# Reading a minibinder interface on a Novosphingobium regulator

The surface covered by this minibinder is mostly helical, with hydrophobic side chains at its center and charged or polar ones around the rim. It belongs to a putative transcriptional regulator from an unclassified Novosphingobium. Every structure here, and every gain, loss or tie, is a computational estimate rather than a measurement.

Target sequence: MGTYDQNMERHSNRHLMVGVTLRGLQLLTRELGLDLFSQPALEMLFHLYAKPDGPPCSLTGLTSVSSTSERNSQRIVHRMVKEAMVRTGPDDCDGRRTIVDLTDRGRQAIDRFLDDWATSAEVLALLDRNSTSRR

Starting binder: GDDDDEDDEEDDAEFDRFLRDAKRRYADDPAQYALFLKRQMDKYKRLMAELEAEDDDSEEKKKKLRRAKRKRQKAALQFLKNLLEIMKELAQ

Folding the sequences together gives this model.
């Protein structure tokens, strides 16, 4: 396989990767709306989604995973509450701490995104390319 | 109660081991591991729908729903992680 063929293969792989990424962005935008579609919002929402039935996530713990300032992260959490994606409340163990949880609506939105993305033609094409390349 | 928490912890550990064993089995074929994970997501989505359709409010049903939700979530997160690894490999 010459240098020209290697470049064409890399271009083809990158095209598939872009397709998967764009479909993911489309599906997330459909579930969250443009107001909540931002990197800090996604980081915090996926952090809550990945947390199993363990201790509740504190507001400080949640905002610390965000790529933006603490102040902006708290503003985004407030907006997520207004959109019924998360809820806040006092910590049962320490009433001075604020906890944040996904609502059923928030959890279901992420569930639908992952289900639809996993079954998309774009993801299936990427998986087929990976399987073929390894043969 | 506390006994339920310990049973859930054992159920979580068993499922984590199940996914790790599958990852090792498919180590040379990440696309097949991704398809395996998608089948797990589908399995627990269907189980949740079946349990929710039962006209039953028992603690046993609630326990099964809680476990199915967790397994669906774990499989979905592993699918995402594995997909990102596949994309990283293809970018090289």

Initially, binder helix 3 runs across the target's Y49, L114, W117 and M17, while helix 2 lies along its D115, A118 and L127.

## 1. K38F/A91K

If K38F/A91K is engineered into this binder, the target is predicted to find it a far looser partner than the starting design. Binder K38 originally rests against the target's A118 and T119, and binder A91 against its M17. The variant cannot be placed reliably, so neither swap can be blamed individually.

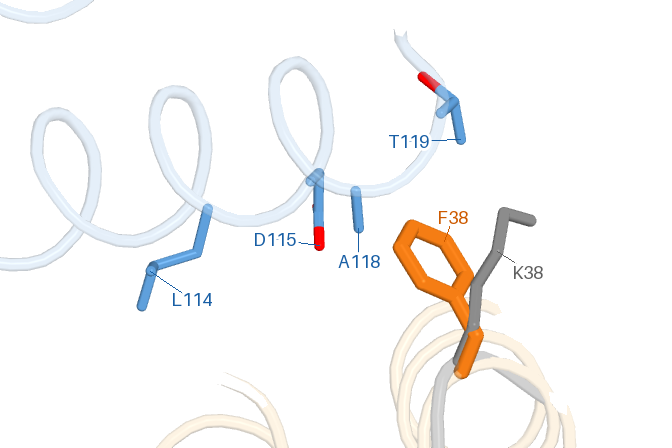
K38F is overlaid on the earlier pose beside target L114, D115, A118 and T119, with the old side chain gray, the new orange and target residues blue. Here and below, any dashes link polar atoms that lie close in one sampled model; the description keeps to bonds found in a majority of the models.

## 2. K45M

The binder with K45M is a weaker predicted hit than the starting design. K45, in helix 2, forms a salt bridge with target D115, which neutral methionine only grazes. The missing charge may matter, though binder M41 also loses target L114.

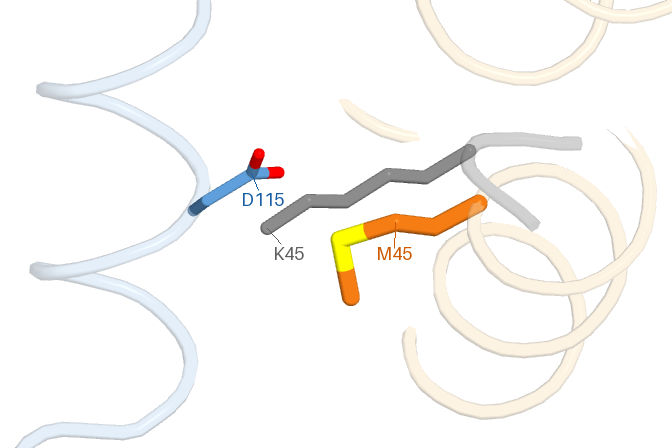
K45M is shown with target D115.

## 3. E14A

The E14A variant is modelled to bind about as strongly as the starting design. Neither side chain at this helix 1 position holds a lasting contact with the target, which probably explains the tie.

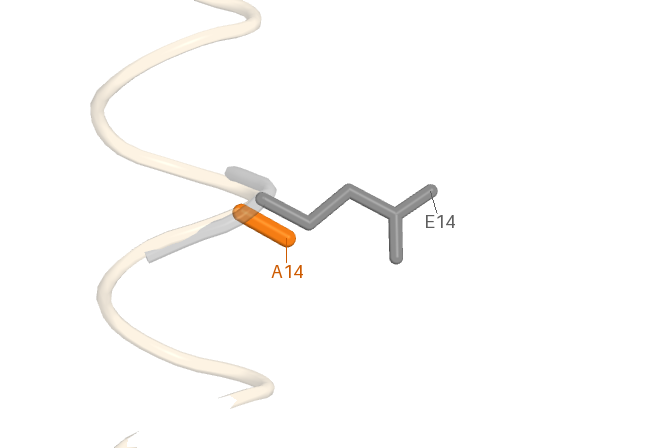
E14A is shown with no target residue near enough to draw.

## 4. R66K

With R66K, the target should find the binder an essentially unchanged partner, by prediction. Both side chains offer a positive charge from helix 3, and both merely brush target D53.

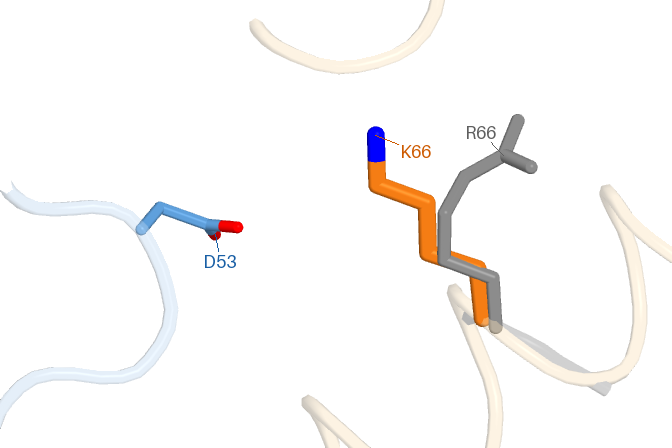
R66K is shown with target D53.

## 5. K38T

The binder with K38T is a stronger predicted hit and becomes the best design so far. In helix 2, threonine keeps lysine's contact with target A118 but gives up T119. Binder L80 gains target L114, while other contacts lapse, including binder K45's salt bridge. A short side chain may let the helices settle more comfortably, but the contacts alone do not explain the gain.

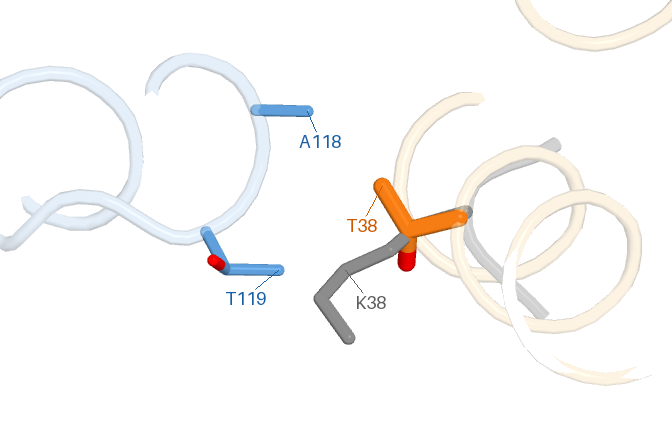
K38T is shown with target A118 and T119.

## 6. M87H

The M87H variant is computed to bind far less strongly than the best design so far. Binder M87, late in helix 3, lies against the target's M17 and L126; histidine retains only M17. A polar ring probably suits this greasy patch poorly.

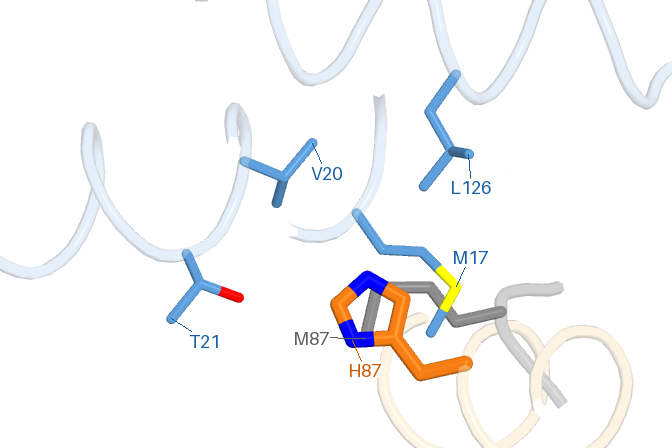
M87H is shown with target M17, V20, T21 and L126.

## 7. M87F

Given M87F instead, the target is expected to find the binder a looser partner. Phenylalanine keeps target M17 and L126 and adds V20, but binder R72 loses its salt bridge to target D111, and binder L80 loses target L114. In this design, accommodating a rigid ring may disturb the rest of the helix.

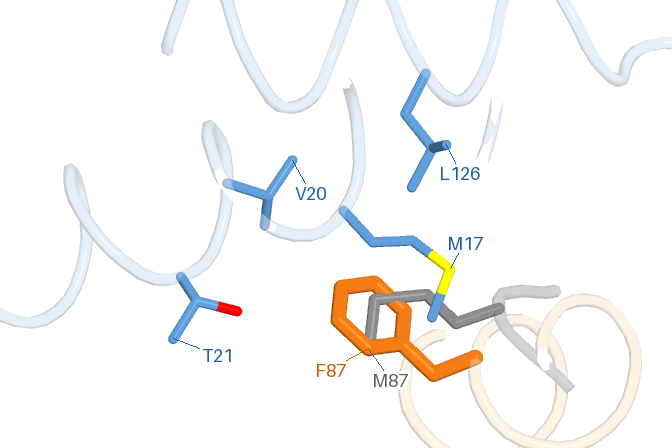
M87F is shown with target M17, V20, T21 and L126.

## 8. E89Q

The binder with E89Q is a weaker predicted hit than the best design so far. E89, near the end of helix 3, hydrogen-bonds to target N130 and pairs with target R134. Glutamine, similar in size but neutral, only skims N130, suggesting that the charge is useful here.

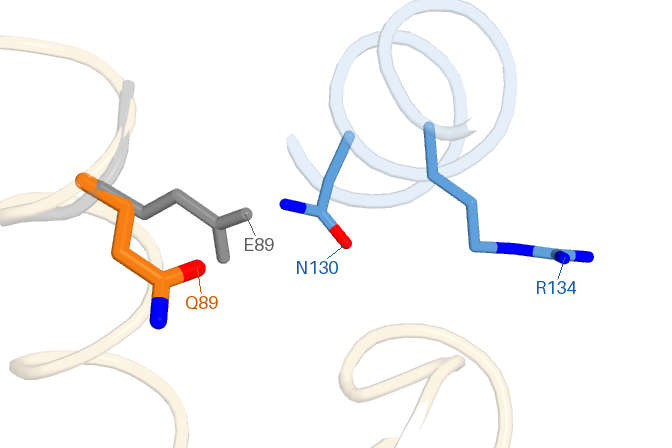
E89Q is shown with target N130 and R134.

## 9. A31D

The A31D variant is modelled to bind less strongly. Binder A31, early in helix 2, nestles against target L127. Aspartate trades that for a salt bridge with target R129, and the binder's D28 and P30 lose target R134. The new ion pair apparently does not repay the lost fit.

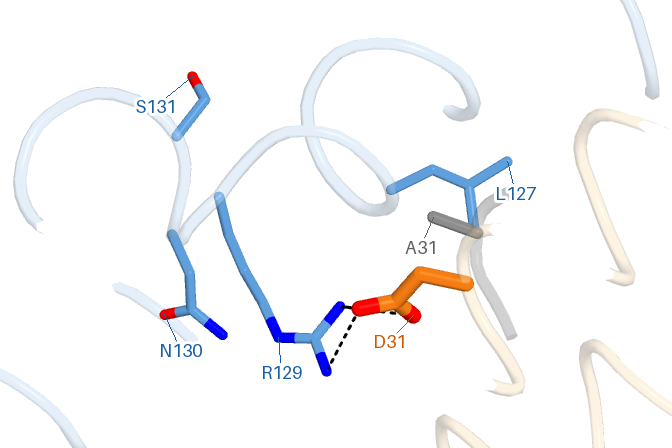
A31D is shown with target L127, R129, N130 and S131.

## 10. R70Y/R72H

If R70Y/R72H is introduced, the target is predicted to find the binder a tighter partner, making this the best design so far. In helix 3, Y70 replaces arginine's salt bridge to target D53 with a contact to target P52; aromatic rings often sit well against proline. H72 replaces salt bridges to target D111 and D115 with hydrogen bonds to both. Binder K69 also gains a salt bridge with target D104. Neither swap is tested alone, so the credit belongs to the pair.

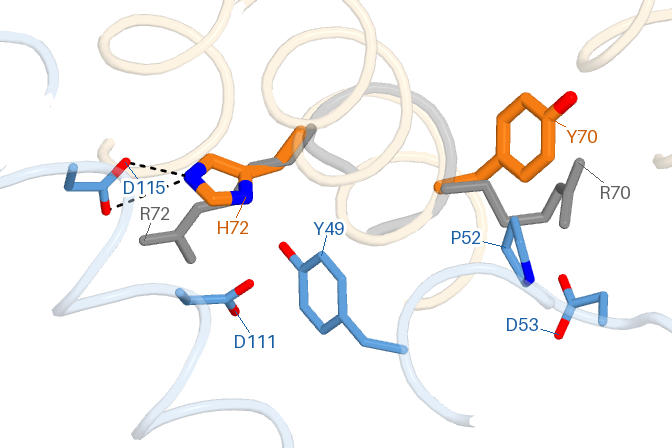
R70Y and R72H are shown with target Y49, P52, D53, D111 and D115.

## 11. L77T

The binder with L77T is a far stronger predicted hit and takes over as the best design so far, retaining K38T/R70Y/R72H. Leucine, midway along helix 3, touches the target's Y49 and A50; threonine touches only A50. Farther away, binder D29 gains hydrogen bonds to target T132 as binder D28 and P30 release target R134. The smaller, more polar side chain may let the binder seat differently.

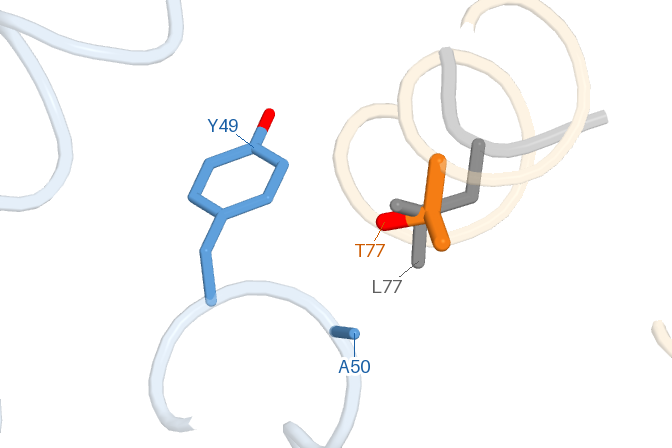
L77T is shown with target Y49 and A50.

## 12. Q73L/T77I

The Q73L/T77I variant is computed to bind far less strongly than the best design so far. Binder Q73, in helix 3, hydrogen-bonds to the backbone of target Y49 and touches Y49, P52 and R107. Leucine cannot make that bond and also loses R107. I77 scarcely reaches target A50, and binder D29 lets go of target T132. Either swap, or both, could be responsible.

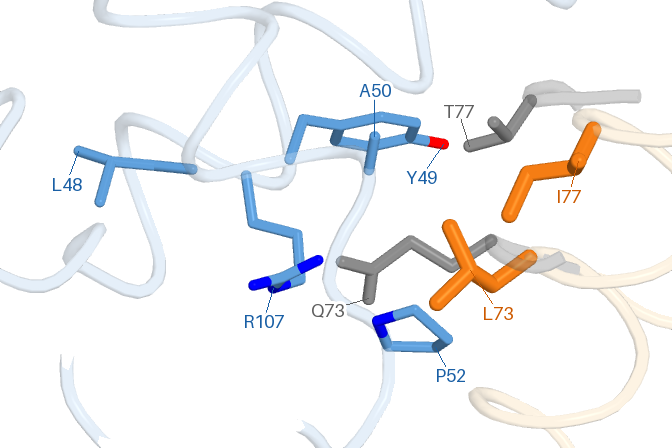
Q73L and T77I are shown with target L48, Y49, A50, P52 and R107.

## 13. A31L/A34T

With A31L/A34T, the target is expected to find the binder a far looser partner. Both helix 2 alanines originally lie against target L127. The variant adopts a different pose, with L31 at the target's N13 and M17, and T34 at its M17 and W117. The original arrangement may lack room for the added bulk.

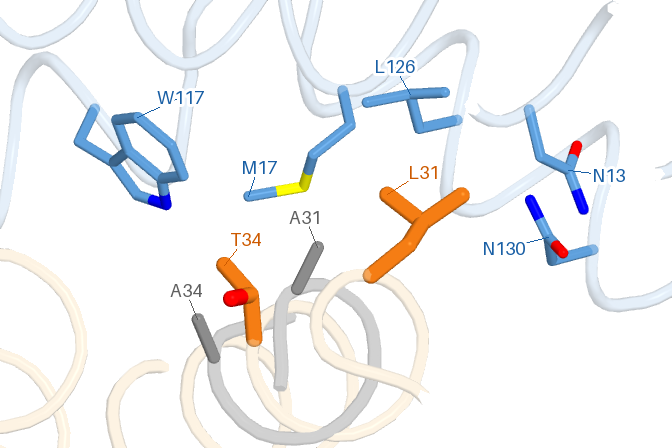
A31L and A34T are shown with target N13, M17, W117, L126 and N130, with the old binder overlaid on the new pose.

## 14. L83M/M87F

The binder with L83M/M87F is a comparable predicted hit to the best design so far, which stays in place. In helix 3, position 83 keeps target W117 and V123, and position 87 keeps target M17, V20 and L126. M87F alone was unfavorable earlier. Flexible M83 might accommodate the ring, but the intervening swaps could equally explain the difference.

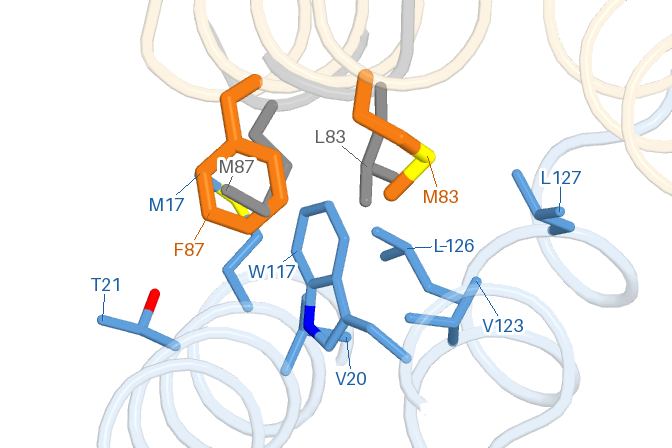
L83M and M87F are shown with target M17, V20, T21, W117, V123, L126 and L127.

## 15. D16Y

The D16Y variant is modelled to bind less strongly. Binder D16, in helix 1, sits near the like-charged target D53, while tyrosine makes no lasting contact. Removing a repulsion ought to help, so the contacts leave this result unexplained.

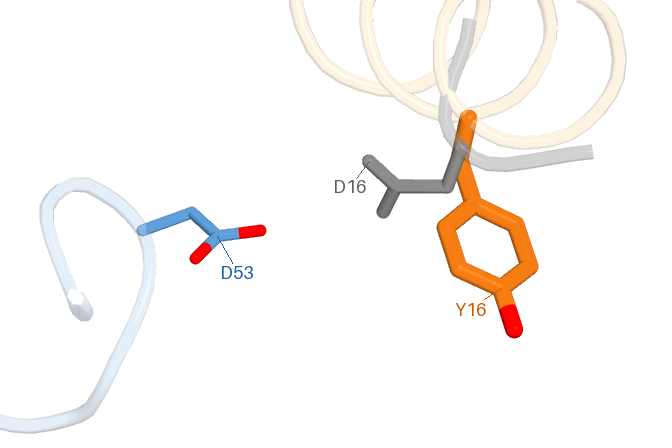
D16Y is shown with target D53.

## 16. Q32M

If Q32M is built in, the target is predicted to find the binder a looser partner. Q32, in helix 2, hydrogen-bonds to target S131 and leans on S133. Methionine only grazes them, and binder K74 loses its salt bridge to target D53. The serine-bearing loop seems to prefer a polar neighbor.

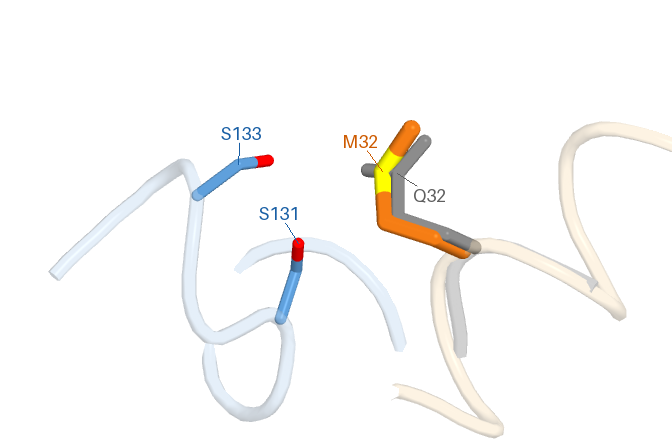
Q32M is shown with target S131 and S133.

## 17. A31N/K45P

The binder with A31N/K45P is a far weaker predicted hit than the best design so far. N31 keeps target L127 but loses S131, and P45 hardly reaches target D115, which lysine touched. Proline lacks a backbone amide hydrogen and may distort helix 2, although the swaps cannot be separated.

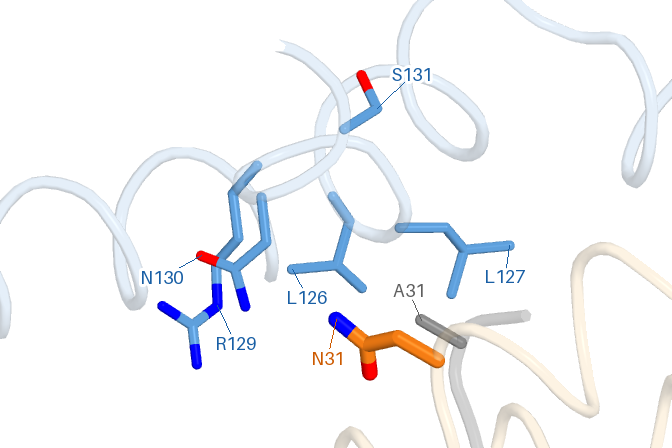
A31N is shown with target L126, L127, R129, N130 and S131.

## What the target wants

The best design overall is variant 11, carrying K38T/R70Y/R72H/L77T and predicted to bind far more strongly than the start.

Final binder: GDDDDEDDEEDDAEFDRFLRDAKRRYADDPAQYALFLTRQMDKYKRLMAELEAEDDDSEEKKKKLRRAKYKHQKAATQFLKNLLEIMKELAQ

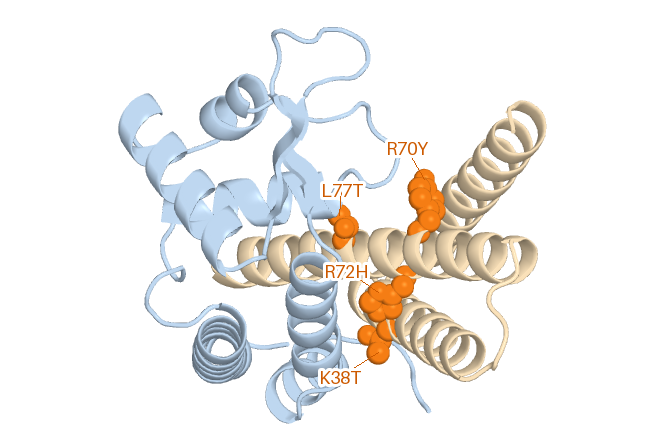
The final complex is shown with the target pale blue, the binder pale orange and changed side chains as orange spheres.

The predictions favor a hydrophobic face on binder helix 3, where L80, L83, M87 and L90 cover the target's L114, W117, V123, M17 and L126. At binder position 87, methionine works, phenylalanine depends on context and histidine is best avoided.

They also favor compact side chains where the binder comes close: threonine at 77 against target A50, threonine at 38, and alanines at 31 and 34 against target L127. Every variant enlarging position 31 fares worse, though only A31D tests it alone.

Around the rim, the models favor hydrogen bonding, with binder Q32 at target S131, Q73 at the target's Y49 backbone, and Y70 and H72 together at its D53, D111 and D115. Replacing binder D16, K45 or E89 with the neutral residues tried is disfavored, although E89's contacts do not persist in the final model. A new salt bridge or an extra contact does not by itself guarantee tighter predicted binding.